Mutating a nanobody against ribosomal protein uS8

The target is bacterial uS8, an RNA-binding protein of the small ribosomal subunit. The site is a lysine-rich helix, the loop that follows it and the neighbouring strands.

Target sequence: MGMTSDSIADLLTRIRNALMAEHLYVDVEHSKMREAIVKILKHKGFVAHYLVKEENRKRAMRVFLQYSDDRKPVIHQLKRVSKPSRRVYVSAAKIPYVFGNMGISVLSTSQGVMEGSLARSKNIGGELLCLVW

Starting nanobody: QVQLQESGGGLVQAGGSLRLSCAAAGRTFSDLTFGWFRQAPGKEREFVGTMNAGRGRTYYADSVKGRFIISRDNAKNTVYLQMNSLKPEDTAVYYCAADSIEDPPYGGYPYWGQGTQVTVSS

The predicted pose of the binder on its target:
């Protein structure tokens, strides 16, 4: 699997495709950045759980997907914002609200990767990685 | 920095019920995501279910879906595992695990309780 230009976009696409296929989980290559994003999604209830496993001396991540009672994905949309070709940075004051409290933003900040509401409460801006609702 | 303590294990007859408790301390309860795991003798530790901090959603392993229910009491900083319709194959040490959104990614759950034994007799 040669993903060379946007590892975050690849992660989001693999999750989206697995949700569309109604899979119980999706396996992706592990990285600290990918895990940081998935940890936020888990914390906010957009995904159910994840495991990190060593496989052939590489670390893989299994992300367990979340569906509502009528079998629709809890995640409605995954939108990549900042891209390697065009980075997007926002101040704390300009961190977007995503459908009020129904969605989230994810930022890379000087204090690490965090959800937008947390970054706003800490008065910290950063690179706006993605939106999830 | 998160202390977890399970309780409520014991001996029960097949078809019976038990409720396990997991008391959490050391961090803000709302910042924690919890998982329940179990390990039977001679087997690898297996995922049972999880409750995330945010939306209050739960997720269960297929082997326990419909029989086990995770809930929490925010006033007591406690997560529960209600186990119904117990079978001998549910016999295991049950562990509570937690992860904090305030910590960097760990590659799983960094905080674990000591475990509590559940034995289901036929």
């Amino acid at each position: 699997m040669g993903m060379t230009s946007d590892s975050i976009a690849d992660l989001l696409t693999r999750i989206r495709n697995a949700l569309m296929a109604e899979h119980l989980y999706v396996d992706v290559e592990h990285s600290k950045m990918r895990e940081a994003i998935v940890k936020i999604l888990k914390h906010k209830g957009f995904v159910a759980h994840y495991l990190v496993k060593e496989e052939n001396r590489k670390r893989a991540m299994r992300v367990f997907l979340q569906y509502s009672d009528d079998r629709k994905p809890v995640i409605h949309q995954l939108k990549r914002v900042s891209k390697p070709s065009r980075r997007v940075y926002v101040s704390a004051a300009k961190i977007p609200y995503v459908f009020g409290n129904m969605g989230i933003s994810v930022l890379s900040t000087s204090q690490g990767v965090m959800e937008g509401s947390l970054a706003r409460s800490k008065n910290i801006g950063g690179e706006l990685l993605c939106l999830v609702w | 920095q998160v202390q977890l303590q399970e309780s409520g294990g014991g001996l029960v007859q097949a078809g019976g019920s038990l409720r396990l408790s997991c008391a959490a301390a050391g961090r803000t309860f709302s910042d924690l995501t919890f998982g329940w795991f179990r390990q039977a003798p001679g087997k690898e530790r297996e995922f049972v279910g999880t409750m995330n901090a945010g939306r209050g959603r739960t997720y269960y392993a297929d082997s326990v879906k419909g029989r086990f229910i995770i809930s929490r009491d925010n006033a007591k900083n406690t997560v529960y595992l209600q186990m119904n319709s117990l079978k001998p194959e549910d016999t295991a040490v049950y562990y509570c695990a937690a992860d904090s959104i305030e910590d960097p990614p760990y590659g799983g759950y960094p905080y674990w309780g000591q475990g509590t034994q559940v034995t289901v007799s036929s």

All structures and binding changes here come from computer prediction, and none is measured in the lab. Residues are numbered sequentially along each chain, not by an antibody scheme.

At the start, the nanobody's CDR3 lies along the target helix, hydrogen bonding through its backbone to E35 and K39, while its D99 forms salt bridges with K39 and K42. CDR1 reaches target K42, and CDR2 covers target H43 to F46 and the surface around A48, F64 and Q66. Each step mutates the incumbent, the best design so far, and is judged against it. Mutations always refer to the nanobody.

Step 1. T33D, in CDR1, greatly improves predicted binding. The threonine only rests against target K42, whereas the aspartate keeps that contact and hydrogen bonds to target H43. Nanobody N52 gains a bond to the backbone of target A48, though nanobody A53 and Y106 each lose a contact. An acidic group plausibly suits this spot between a lysine and a histidine. This design becomes the incumbent.

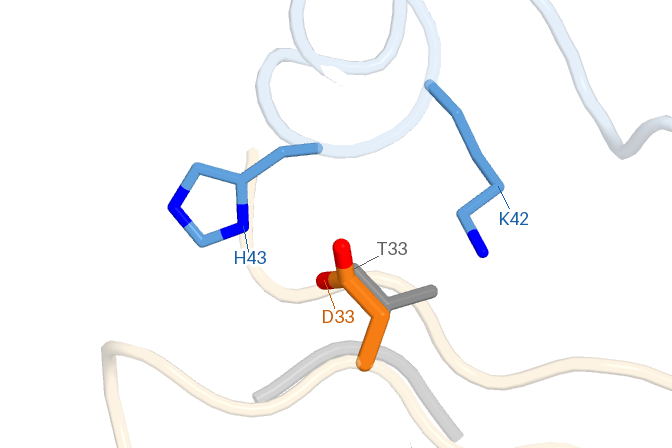
T33D beside target K42 and H43, with the old side chain gray, the new one orange and target residues blue. These views use one predicted model apiece and draw its polar contacts as dashes; some don't hold up in repeat predictions, and the text doesn't count them.

Step 2. With S30Y/R57L, the nanobody is predicted to bind more weakly. In CDR1, the serine grazes target H43, and the tyrosine finds no lasting partner. In CDR2, the arginine lies across target G45, Q66 and V74, while the shorter leucine only brushes G45. The backbone bond from nanobody G54 to target H43 also disappears. Lost reach at position 57 may contribute, and both mutations are dropped.

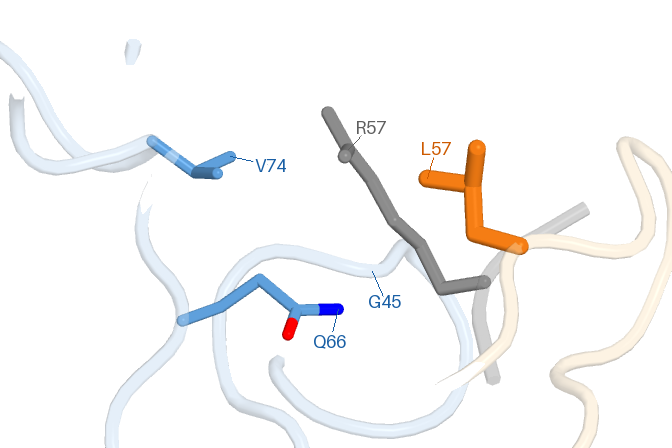
R57L with target G45, Q66 and V74.

Step 3. G54L/I101L makes the nanobody much less likely to bind, by the model. In the incumbent, G54 of CDR2 bonds backbone to backbone with target H43, and I101 of CDR3 sits against target K39, I40 and H43. The mutant has no reliable placement, so its contacts cannot be read. Both changes alter the shape presented to the helix, and either could be responsible.

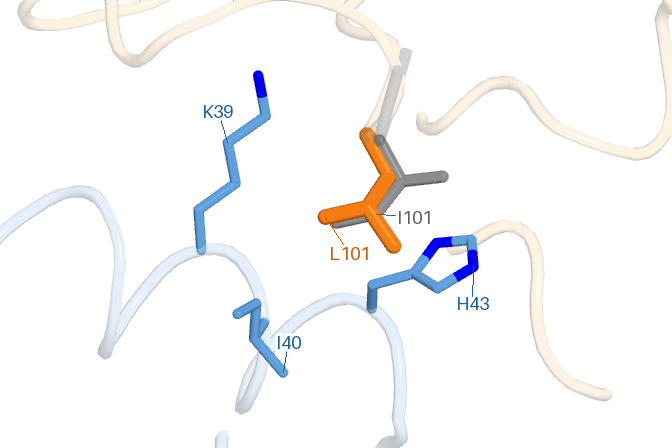
I101L with target K39, I40 and H43.

Step 4. E102D/G107S, both in CDR3, comes out far behind in the prediction. E102 has no persistent target contact, while G107 hydrogen bonds through its backbone to target E35. The model cannot settle on a pose for the mutant. Glycine allows backbone angles that serine disfavors, so the loop may be strained, although E102D is not ruled out.

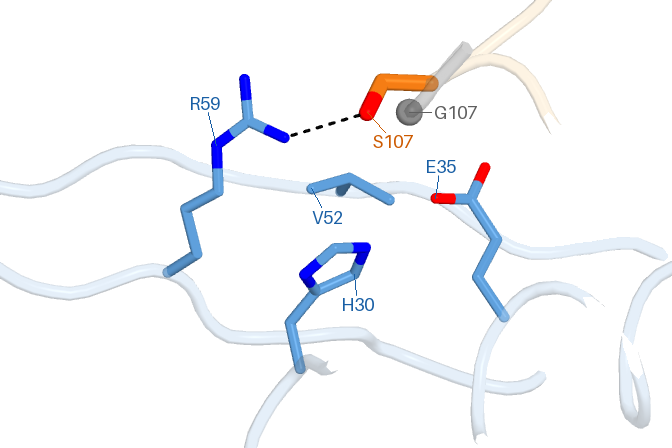
G107S with target H30, E35, V52 and R59.

Step 5. D33N sharply reduces predicted binding. The aspartate touches target K42 and bonds to H43, but with asparagine no dependable pose remains. This single mutation keeps nearly the same size and removes the charge. Together with step 1, it suggests that negative charge is what this basic patch favors.

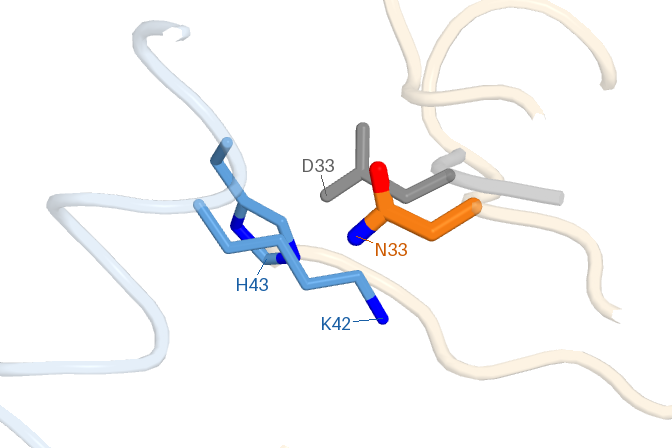
D33N with target K42 and H43.

Step 6. The G54L/Y109V mutant is expected to be a much weaker binder. It alters the glycine bonded to target H43 and shrinks a CDR3 tyrosine that leans on target H49. No trustworthy pose emerges. G54L has now accompanied two such results, which casts suspicion on a bulky side chain there without isolating it.

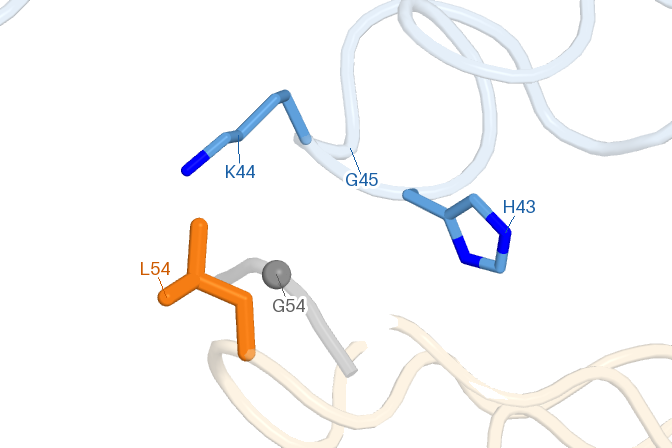
G54L with target H43, K44 and G45.

Step 7. After I101L/P105N, predicted binding is greatly reduced. The leucine meets the same target residues as the isoleucine: K39, I40 and H43. The proline's fit against target E35 and A36 gives way to an asparagine hydrogen bond with K39. A new polar bond may be poor compensation for a rigid ring that both covers the helix and shapes CDR3.

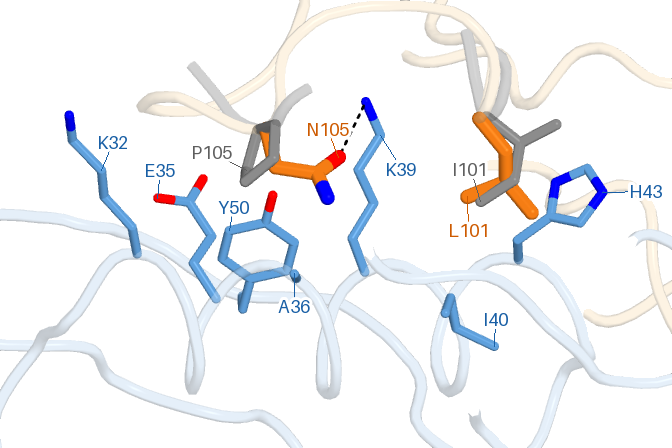
I101L and P105N with target K32, E35, A36, K39, I40, H43 and Y50.

Step 8. D31Y/Y59F comes out ahead in the prediction. In CDR1, an aspartate that skims target H43 becomes a tyrosine lying against target L118. In CDR2, the phenylalanine keeps the tyrosine's contacts with target A48 and F64 and adds H49. Nanobody N52 also gains a hydrogen bond to target K42. Both mutations put a more hydrophobic group against nonpolar surface, a plausible reason for the gain, and both pass into the new incumbent.

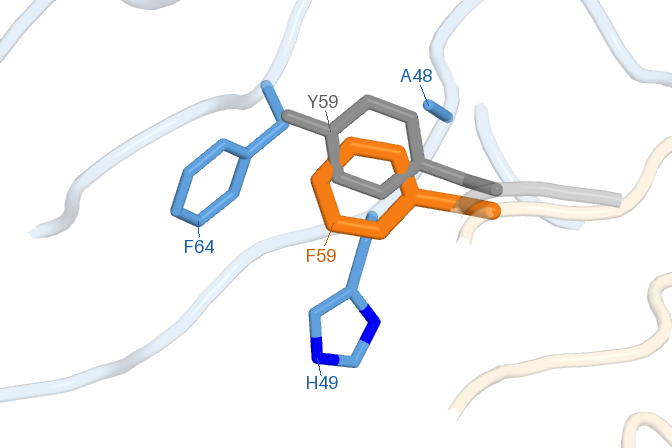
Y59F with target A48, H49 and F64.

Step 9. F59Y/G107S is predicted to bind much more weakly. The restored tyrosine touches target A48, H49 and F64, just as the phenylalanine does. The serine keeps the backbone bond to target E35, reaches V52 and hydrogen bonds to R59, while nanobody D33 gains a salt bridge with target K42. These added contacts do not explain the loss, though it echoes the earlier result with G107S.

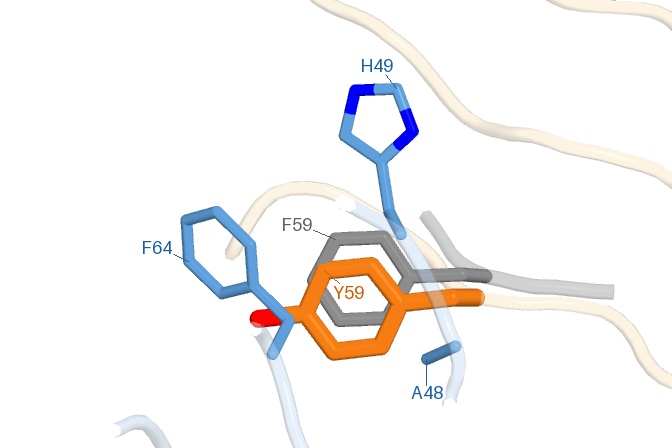
F59Y with target A48, H49 and F64.

Step 10. T50S/I101L leaves the nanobody far less likely to bind, by the model. In CDR2, the threonine rests on target H49, whereas the serine bonds to the backbone of target A48. The leucine keeps only H43 of the isoleucine's three target partners. Nanobody N52 and Y109 lose their hydrogen bonds to target K42, which D33 and D99 engage instead. Even conservative swaps appear able to loosen the fit.

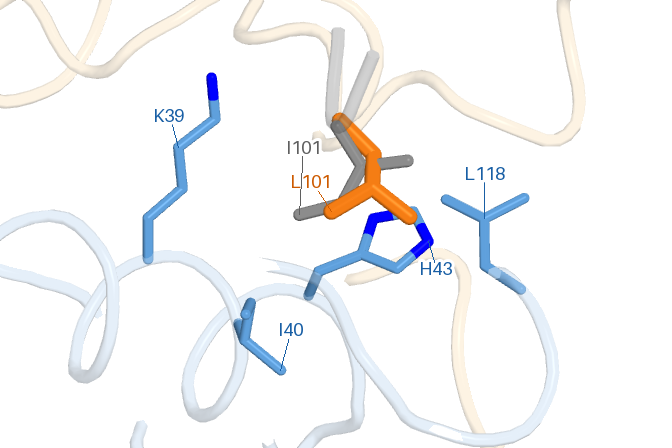
I101L with target K39, I40, H43 and L118.

Step 11. For D33E/P104T, the prediction shows a large drop in binding. Beforehand, D33 hydrogen bonds to target H43 and the backbone of P104 bonds to target K39. Afterwards, the model finds no convincing pose. The glutamate preserves charge but adds length, and the threonine removes a constraint on CDR3. This step cannot separate the two effects.

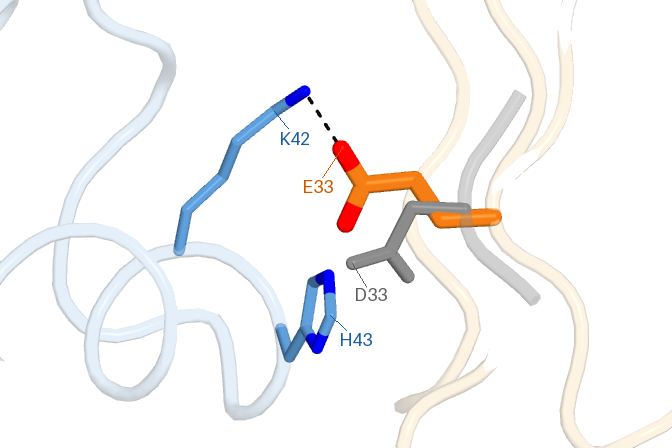
D33E with target K42 and H43.

Step 12. G54Y/T58I, both in CDR2, falls far behind in the prediction. The tyrosine leans on target K44, replacing the glycine's backbone bond to H43, and the isoleucine gives up the threonine's faint contact with target Q66. Nanobody R57 gains a bond to Q66, but N52 and R55 lose theirs to target K42 and K44. As with leucine, bulk at position 54 may keep the loop from sitting close to the helix end.

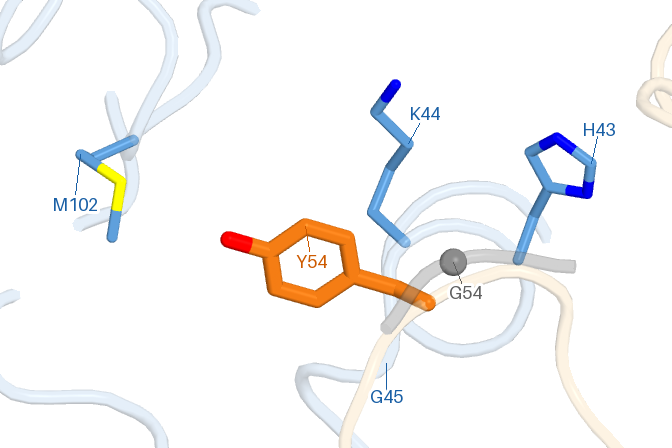
G54Y with target H43, K44, G45 and M102.

Step 13. Predicted binding is reduced by A53S/F59Y. Alanine and serine both just graze target H43, and both aromatic rings meet target A48, H49 and F64, so the contacts offer no explanation. Each mutation adds a hydroxyl, which can be costly to bury without a partner. Every comparison at position 59 leans toward phenylalanine, though always with a second mutation present.

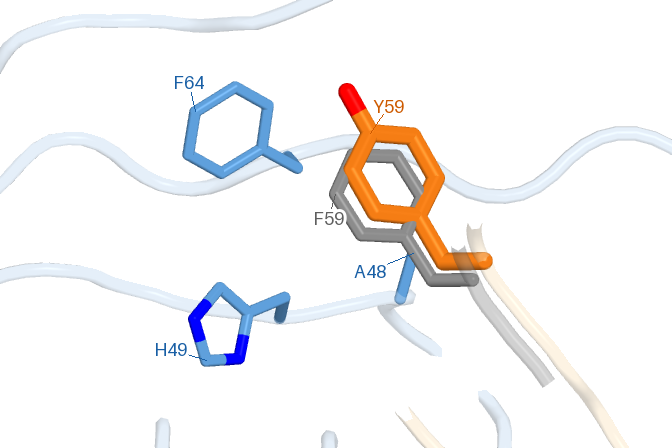
F59Y with target A48, H49 and F64.

Step 14. The D33E/R57Y mutant is predicted to bind more tightly. The glutamate retains the hydrogen bond to target H43. The tyrosine covers target Q66 and V74, where the arginine touches G45 and Q66. Nanobody T50 takes over the bond to target K42 from N52, which now lies against G45. A broad, neutral ring may suit this surface better than a positive arginine or a short leucine. Glutamate is evidently tolerated at 33, pointing to P104T as the likelier problem in step 11. Both mutations join the incumbent.

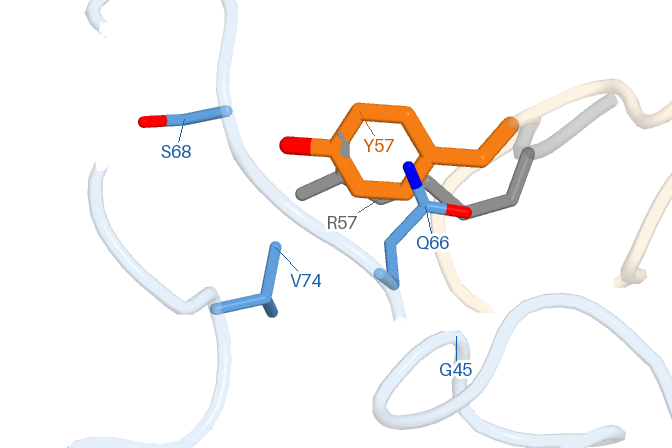
R57Y with target G45, Q66, S68 and V74.

Step 15. E33D/P105S is expected to be a weaker binder. The aspartate trades the hydrogen bond to target H43 for a salt bridge with K42. The proline spans target K32, E35 and A36, whereas the serine touches I40 and bonds to the backbones of A36 and V113. The whole nanobody shifts, and its Y31 leaves target L118. Since aspartate has served well before, losing the proline is the more probable cause.

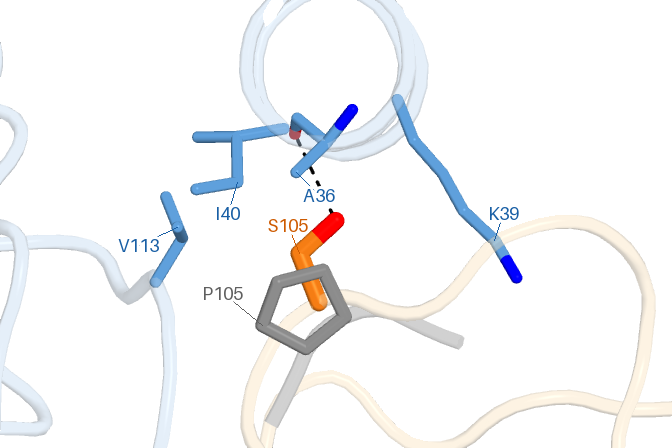
P105S with target A36, K39, I40 and V113, the old binder laid onto the new pose.

Step 16. S100P/E102Q, in CDR3, greatly reduces predicted binding. The proline keeps the serine's backbone bond to target K39. The glutamate lightly touches target K122, while the glutamine rests on L118. Nanobody E33 gains a salt bridge with target K42, but S30 loses its bond to target H43. A stiffened backbone or the loss of an acid near a lysine could account for the result.

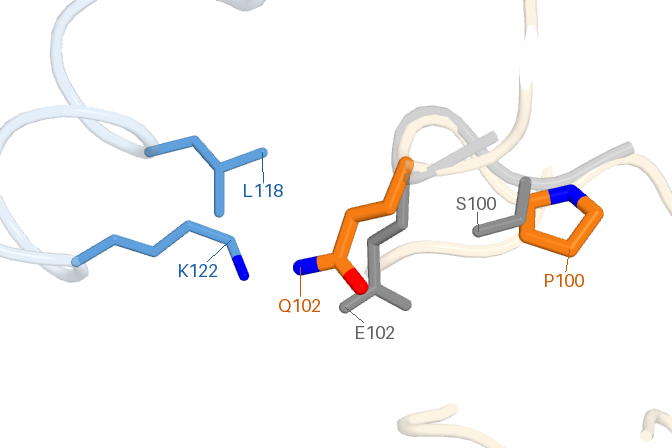
S100P and E102Q with target L118 and K122.

Step 17. With L32I/I101T, the model finds binding much less likely. The CDR1 leucine glances off target H43, and its replacement makes no stable contact. At 101, threonine still touches H43, but is smaller and more polar than isoleucine. Nanobody E33 again pairs with target K42, while S30 and R55 lose hydrogen bonds to target H43 and K44. The fit around the helix end may suffer from either mutation.

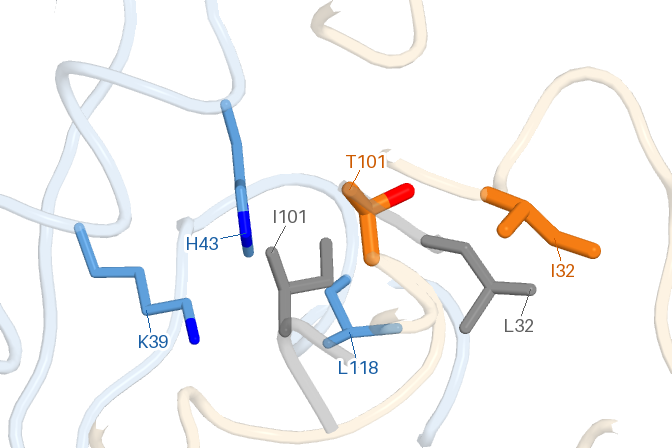
I101T and L32I with target K39, H43 and L118.

The best design is the incumbent from step 14, carrying D31Y/T33E/R57Y/Y59F. Its modelled interface is confident, and it is predicted to bind much more tightly than the starting nanobody.

Final nanobody: QVQLQESGGGLVQAGGSLRLSCAAAGRTFSYLEFGWFRQAPGKEREFVGTMNAGRGYTFYADSVKGRFIISRDNAKNTVYLQMNSLKPEDTAVYYCAADSIEDPPYGGYPYWGQGTQVTVSS

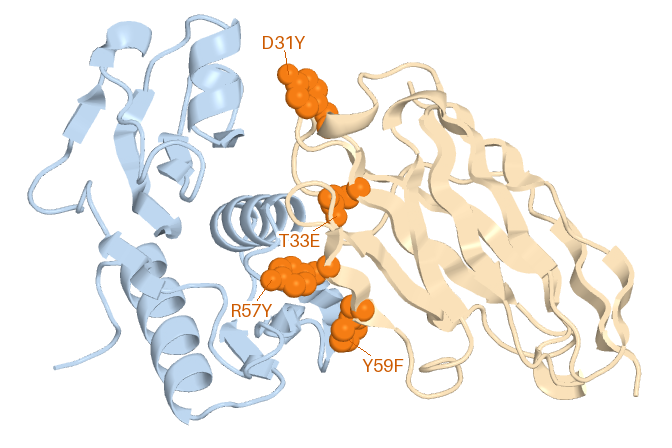
The final complex, with the target pale blue, the nanobody pale orange and side chains that differ from the start as orange spheres.

The predictions most clearly favor an acid at nanobody position 33, facing target K42 and H43. Aspartate and glutamate both serve, while neutral threonine and asparagine fare much worse. They also favor aromatic rings around that centre, although these are only tested in pairs of mutations: Y31 against target L118, Y57 against Q66 and V74, and F59 against A48, H49 and F64.

Along the target helix, the predictions favor preserving the backbone bonds to E35, K39 and H43, and the salt bridge from nanobody D99 to K39. That means keeping the nanobody's glycines at 54 and 107, prolines at 104 and 105, and isoleucine at 101. Every design that replaces one of these falls behind, always alongside another mutation. Avoid bulk at 54, polar substitutes for the prolines, and trusting a new hydrogen bond or salt bridge on its own, since several designs gain one and are still predicted to bind more weakly.